Side-chain requirements of a minibinder against a Microbacterium phosphohydrolase

The surface that the binder covers on this Microbacterium phosphohydrolase is largely helical, with flanking loops, and mixes nonpolar side chains with charged ones. The binder, a 91-residue miniprotein, meets it through its first and second helices. All structures and binding outcomes here are predicted by computation, and none is an experimental observation.

Target sequence: MAVMAHRSQTDKSGVAYITHPARVAARFNPATKPLEHCAAWLHDVVEHTDLTLDDLWTAGIHPKVLALVALLTPRAELSTEEYYARIAADPRALAVKVADIDDNTNPARLQKLHLNVRERMKSKYARARQALGLTETEGAH

Starting binder: MSDEEQKEIIQLIILLLDSAGQAIPEAIENNNKDEEFLLAISTPLTTAELIFKKFVKKKKEDGDDDDDEEILEGIKAEIDFLKKKFEELKQ

Predicted complex (target, then binder):
Amino acid sequence: MAVMAHRSQTDKSGVAYITHPARVAARFNPATKPLEHCAAWLHDVVEHTDLTLDDLWTAGIHPKVLALVALLTPRAELSTEEYYARIAADPRALAVKVADIDDNTNPARLQKLHLNVRERMKSKYARARQALGLTETEGAH
Amino acid sequence: MSDEEQKEIIQLIILLLDSAGQAIPEAIENNNKDEEFLLAISTPLTTAELIFKKFVKKKKEDGDDDDDEEILEGIKAEIDFLKKKFEELKQ
């Protein structure tokens, strides 16, 4: 039986199978930031499947992870301001949301969009960073 | 479900199982039984199992051709294996 313990040690490991949820989760070392790692996976699972927060709860997903996923999940009854304010108040939820925004605004991914779509996405995420209490880093033009 | 959607779901299940599978040897090697670290195993494993069960149920309801049977059997075996390893690790 082949041992897969060395996948993380090679340049070749995992390249063919990386998706957005896997990329965001990979920004959080599960040994030191397990809750952020798990929340990153699950926030994007709800986005990419028909699973709901209730499904995850019923399946036994830990309450600490579910609380982060709930913060990260947009709700129709919350304004955009309220959504971002709640995330900003939780350091773990904030870190996951920043990583999510960073992946969505990756220049290589944005360059594949039509110009008008790209500019709308840039504007959307600039407003998101502002609402989170973040300014763009120095030199971000 | 379209063929592309099915492939994306299968890929997601495999990535989740891979994430859980990588964390188990690390836990054993470092004798790490920290409750929060163990979530890095249990969360993706539980999520993968949930997605898998819904996926199989949906394929049966749609009457889809079972060209993927070998892959689905492999996923089921991996889920069962990882669940056993995780329970042993928690001892």

Initially, the binder's first helix lies against target W41, while its second runs from target P30 past C38 and L42 to L51 and D55. Each round makes replacements in the incumbent, the best binder so far, and is judged against it.

1. Replacing L with A at position 15 and T with N at position 43 makes the design underperform badly in silico. In the first helix, A15 keeps target W41 but loses T19; in the second, N43 keeps target C38 but loses L42. The pose shifts. Both replacements remove nonpolar surface, and either could be responsible.

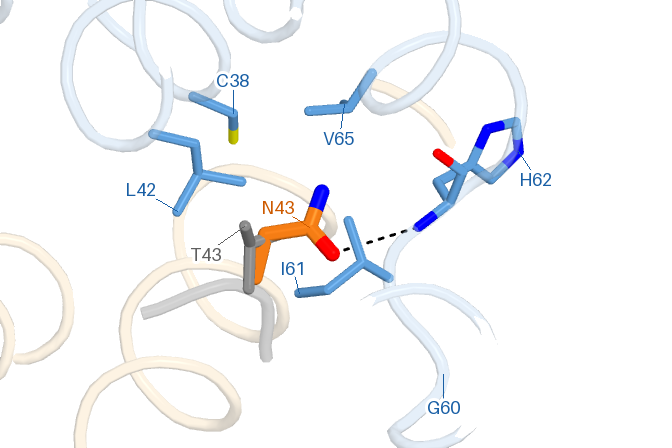
T to N at position 43 near target C38, L42 and I61, with the old side chain gray, the new one orange and target residues blue. These views use one predicted model apiece and draw its polar contacts as dashes; the text goes by what most predictions agree on, which may be fewer bonds.

2. With S to A at position 19 and T to S at position 46, the variant underperforms by a wide margin in silico. The first-helix replacement removes a hydrogen bond to target H37. In the second helix, S46 trades packing against target A59 and I61 for a hydrogen bond to the A59 backbone. The binder moves, and the new bond apparently cannot offset the combined losses.

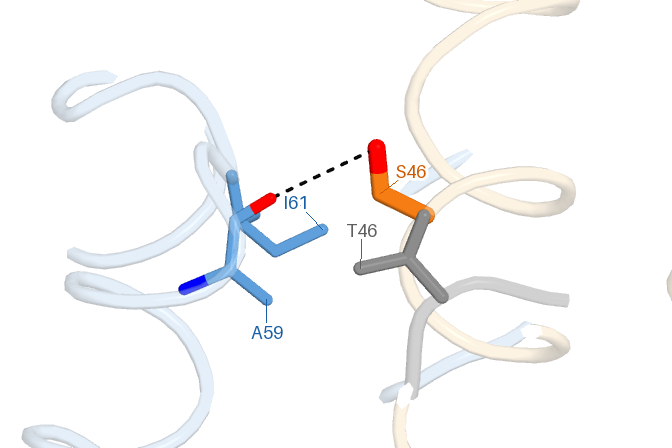
T to S at position 46, beside target A59 and I61.

3. The replacement of I with L at position 51 outperforms the starting design in silico and gives a new incumbent. This second-helix residue keeps its contact with the target's own L51 and now also reaches target T49. Leucine branches farther from the backbone, which may fit this loop better.

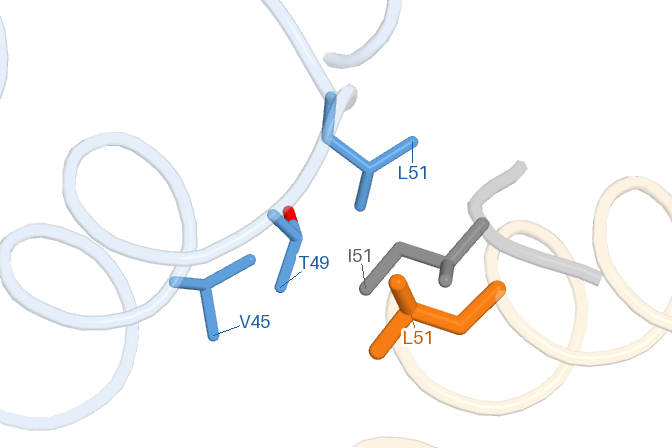
I to L at position 51, with target V45, T49 and L51.

4. Together, L to M at position 16 and L to I at position 39 outperform the incumbent in silico, and both are retained. Each keeps its target partner, W41 for position 16 and H62 for position 39. Elsewhere, binder L12 gains packing with target P21 and W41, and binder L15 with target I18. The first helix may sit more snugly, though neither replacement can be credited alone.

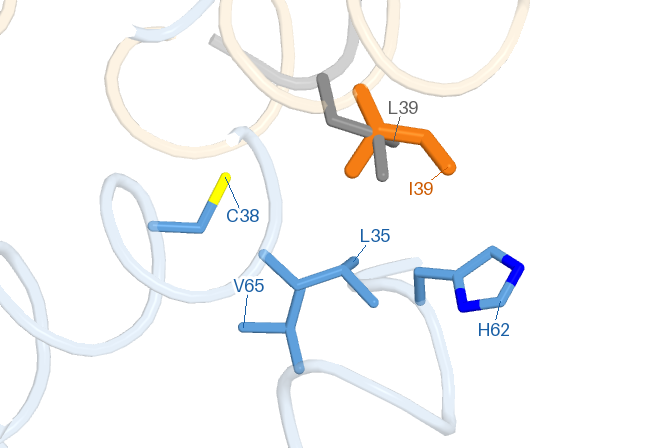
L to I at position 39, among target L35, C38, H62 and V65.

5. A variant with T to S at position 43 underperforms severely in silico. The incumbent's threonine rests against target C38, L42 and I61, whereas serine reaches only C38. The residues differ by a methyl group, which probably fills this nonpolar recess. Asparagine also lacks that methyl and likewise loses L42 in round 1.

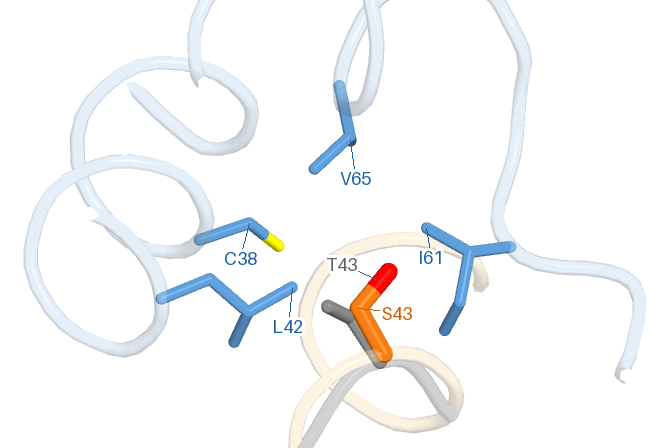
T to S at position 43, facing target C38, L42 and I61.

6. Combining S to D at position 19 with F to L at position 86 leaves the design level with the incumbent in silico, and neither is kept. D19 hydrogen-bonds to target H37 and W41, where serine in this incumbent only rests on W41. Position 86, in the third helix, makes no stable target contact. The lost contact between binder L12 and target P21 may cancel any benefit.

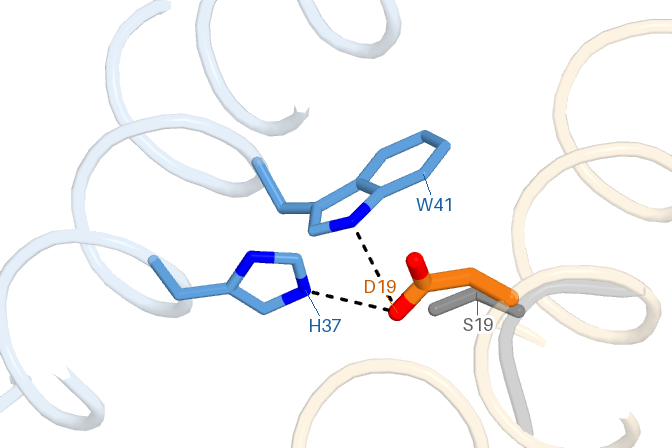
S to D at position 19, next to target H37 and W41.

7. The pairing of L to D at position 17 and L to W at position 51 underperforms heavily in silico. No reliable complex is predicted, so the new contacts are unknown. Binder L17 has no persistent target partner, and a charge there might disturb the first helix or the fold. Alternatively, tryptophan may be too bulky beside target T49 and L51.

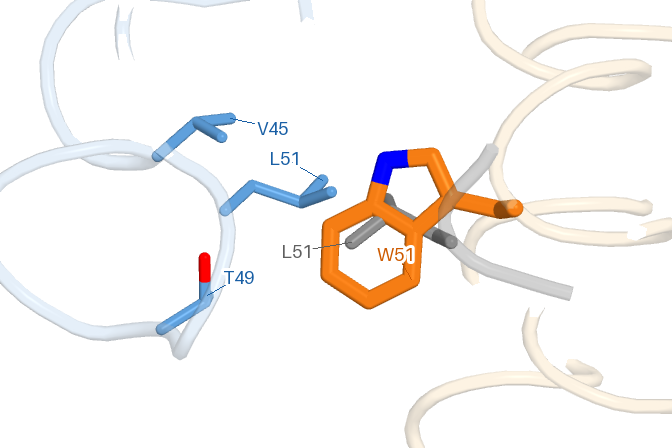
L to W at position 51, shown with target V45, T49 and L51.

8. Changing L to W at position 50 yields a design that underperforms in silico. In the second helix, leucine touches target L51, L56 and A59; tryptophan exchanges L56 for D55. The large ring seems to fit this nonpolar patch less well, lying against a charged residue instead.

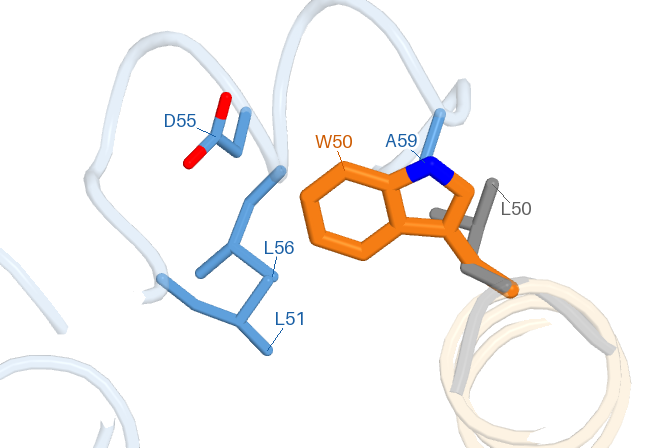
L to W at position 50 near target L51, D55, L56 and A59, with the old binder superposed on the new pose.

9. With K to R at position 54, performance in silico is essentially unchanged, and lysine stays. Both side chains extend from the second helix over target L51 and form a salt bridge with D55. Although binder L50 shifts from target L56 and A59 toward D55, either long, positive residue appears adequate.

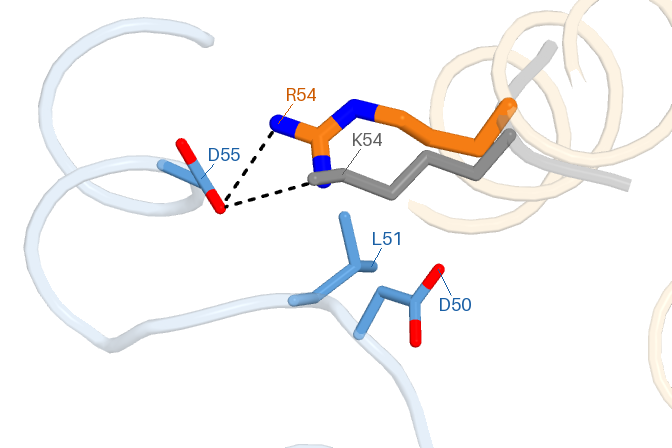
K to R at position 54, with target D50, L51 and D55.

10. The replacement of P with S at position 25 matches the incumbent in silico and is not adopted. Neither residue contacts the target consistently from this first-helix site, which may explain the indifference. Target I18 merely switches partners, from binder L15 to Q11.

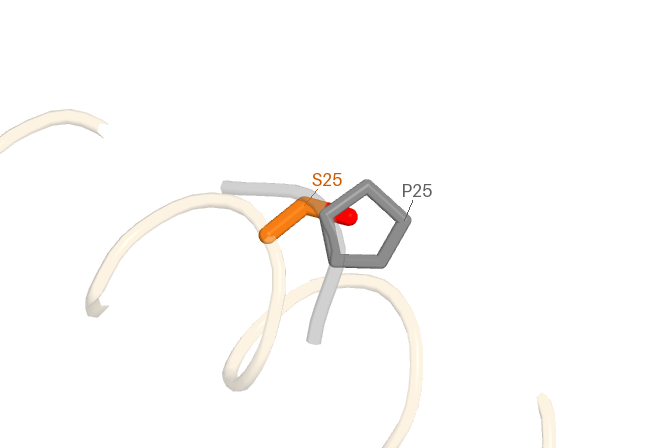
P to S at position 25, with no target residue near enough to draw.

11. A design carrying A to M at position 40 and F to L at position 52 underperforms greatly in silico. Of these second-helix sites, only 40 touches the target, and methionine keeps P30 but loses P34. Binder F37 also leaves target P30 and A31, while binder E35 gains a hydrogen bond to H62. Methionine may crowd a close approach, although losing F52 could affect the binder's fold.

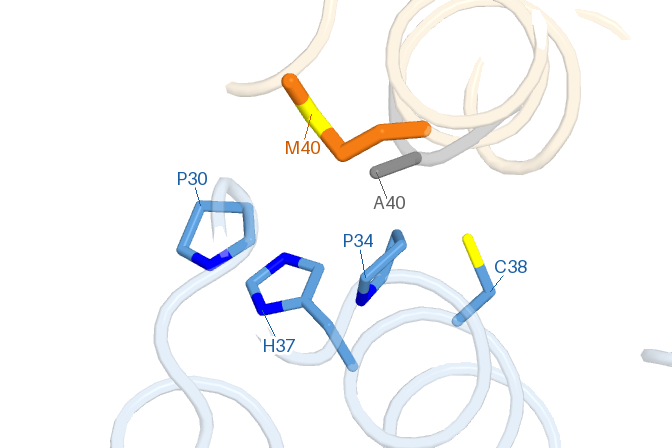
A to M at position 40, near target P30, P34, H37 and C38.

12. When E to K at position 36 accompanies K to Q at position 54, the variant underperforms in silico. Binder K36 still touches target P34, but brings positive charge near K64 and R92. At the helix's other end, Q54 replaces the salt bridge to target D55 with a hydrogen bond. Either change in charge could be costly, despite a new salt bridge from binder K58 to target D50.

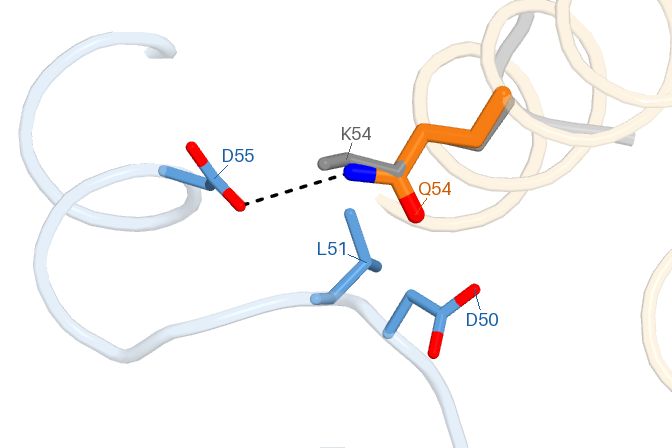
K to Q at position 54, beside target D50, L51 and D55.

13. Replacing M with I at position 16 and K with N at position 54 produces a design that underperforms drastically in silico. Binder I16 retains target W41, but the short N54 loses the D55 salt bridge and only grazes D50 and L51. The pose changes, with binder L15 leaving target I18 and W41, and binder L12 leaving P21. Both helices appear affected, so the cause cannot be assigned.

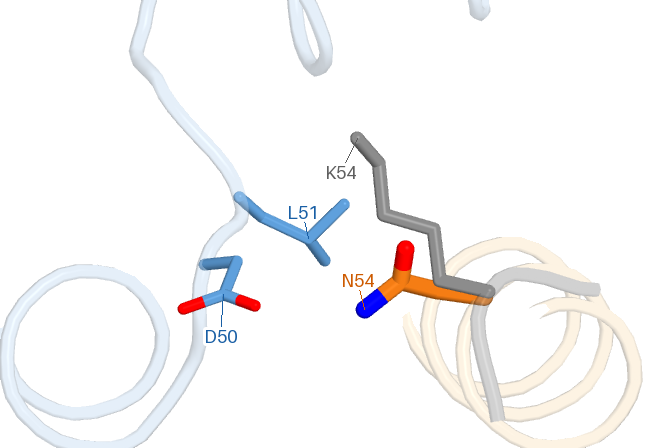
K to N at position 54 near target D50 and L51, with the old binder superposed on the new pose.

14. The combination of E to D at position 36 and P to I at position 44 outperforms the incumbent in silico and succeeds it. Where glutamate touches only target P34, aspartate adds L35 and salt bridges to K64 and R92. Proline makes no lasting target contact, whereas isoleucine lies against C38 and W41 and may also regularize the second helix. Charge pairing and nonpolar packing could both contribute.

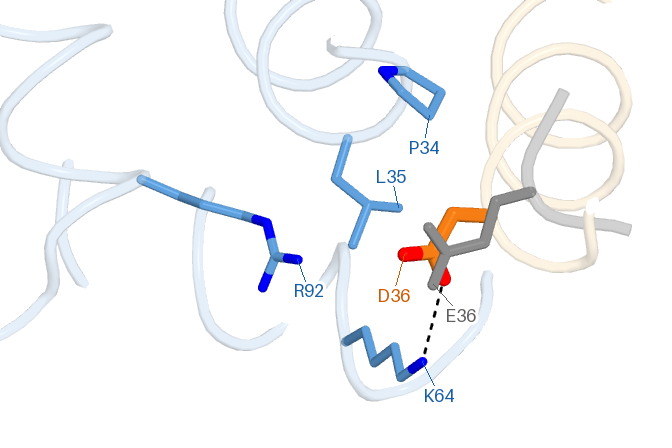
E to D at position 36, with target P34, L35, K64 and R92.

15. With I to L at position 44 and E to Q at position 78, the design performs comparably in silico, so the incumbent stands. Leucine preserves the packing on target C38 and W41, suggesting that either aliphatic shape serves. In the third helix, position 78 loses only a marginal contact with target M1.

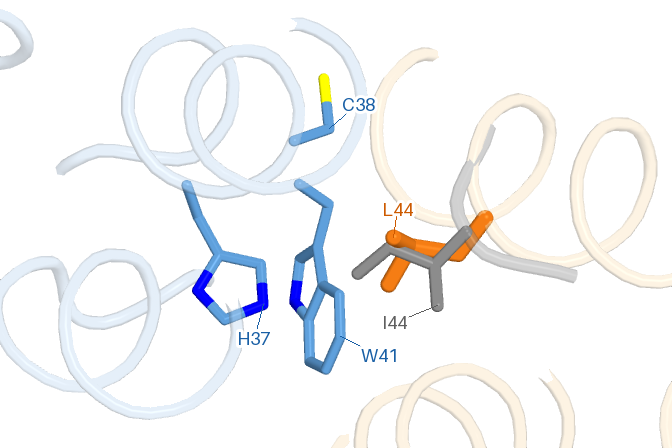
I to L at position 44, against target H37, C38 and W41.

16. Introducing E to D at position 8 and E to K at position 78 makes no appreciable difference in silico, and neither is kept. Early in the first helix, D8 still touches target I18. Binder K78 loses its slight contact with target M1, and the tolerated charge reversal suggests a peripheral site.

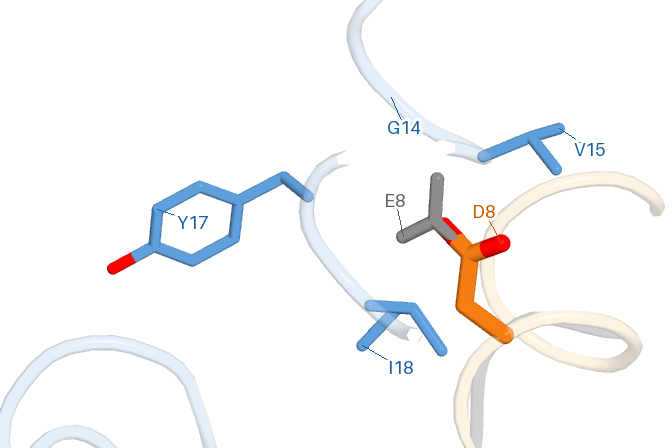
E to D at position 8, near target G14, V15, Y17 and I18.

17. The variant with M to I at position 16 and F to H at position 37 underperforms in silico. The residues keep their respective target partners, W41 and P30, but binder D36 loses its salt bridge to R92, I39 loses L35, and L12 loses P21. Histidine's greater polarity may loosen the start of the second helix. Isoleucine at 16 also features in round 13, but is never tested alone.

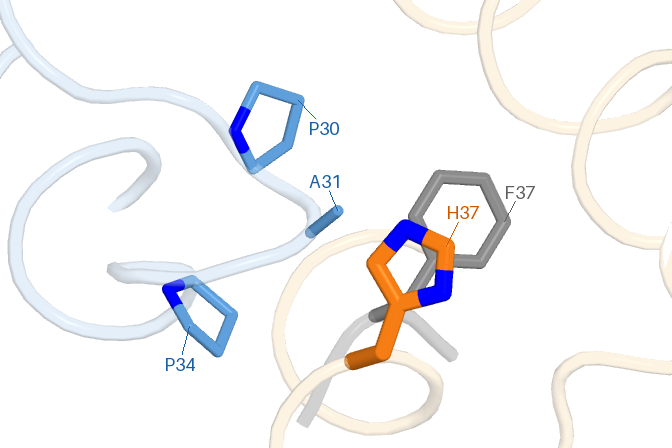
F to H at position 37, beside target P30, A31 and P34.

18. Taken together, D to A at position 36 and I to T at position 39 underperform by a large margin in silico. Alanine cannot form the salt bridges to target K64 and R92, and both new residues lose target L35. Binder A40 and I44 also leave target C38, and S19 loses its hydrogen bond to H37. Removing charge and nonpolar bulk together probably loosens this region.

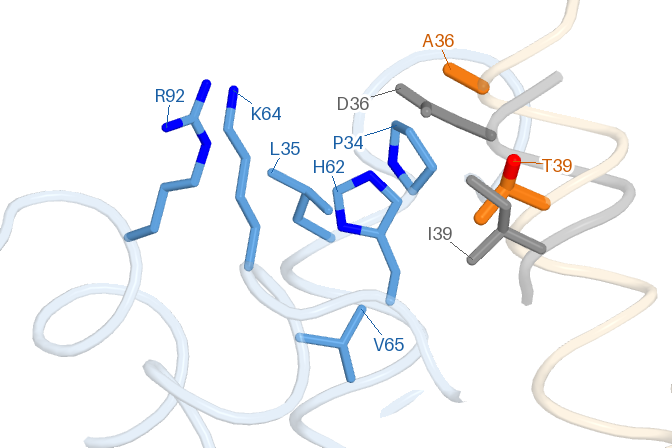
D to A at position 36 and I to T at position 39, with target L35, H62, K64 and R92.

19. A design with E to Y at position 8 and Q to L at position 22 ties with the incumbent in silico and does not displace it. In the first helix, Y8 touches target H48 instead of I18, and L22 loses a faint contact with target R7. Added hydrophobic surface seems to offer little at these margins.

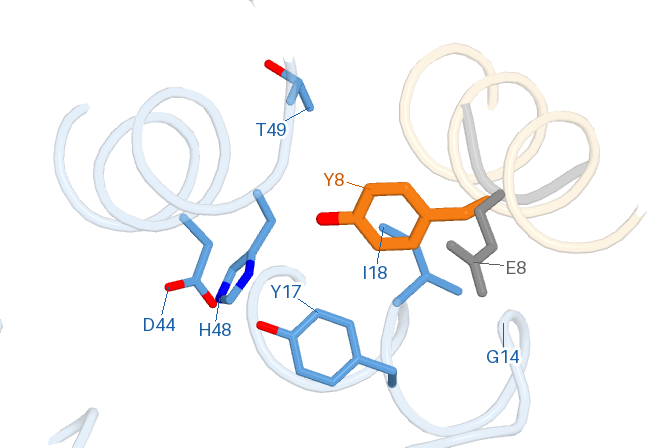
E to Y at position 8, near target Y17, I18 and H48.

The best design is that of round 14, which far outperforms the start in silico and has a confidently predicted interface. It carries M16, D36, I39, I44 and L51.

Final binder: MSDEEQKEIIQLIILMLDSAGQAIPEAIENNNKDEDFLIAISTILTTAELLFKKFVKKKKEDGDDDDDEEILEGIKAEIDFLKKKFEELKQ

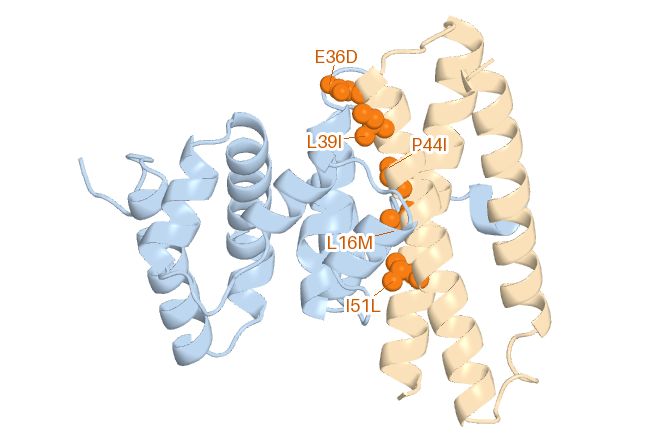
The final complex, with the target pale blue, the binder pale orange and side chains that differ from the start as orange spheres.

The predictions favor nonpolar packing bounded by complementary charges. Around target W41, they favor binder L12, L15 and M16, with a hydrogen-bonding residue at 19 beside target H37. Along the second helix, they favor isoleucine at 39, phenylalanine at 37, a small residue at 40, threonine at 43 and 46, isoleucine or leucine at 44, and leucine at 50 and 51. Aspartate at 36 complements target K64 and R92, while lysine or arginine at 54 complements target D55.

The clearest replacements to avoid, each tested alone, are serine at 43 and tryptophan at 50. Paired replacements also argue, less conclusively, against removing the charges at 36 and 54, enlarging 40 or 51, shrinking 15 or 46, and placing a charge at 17. The changes tried at binder positions 8, 22, 25, 78 and 86 offer no predicted advantage.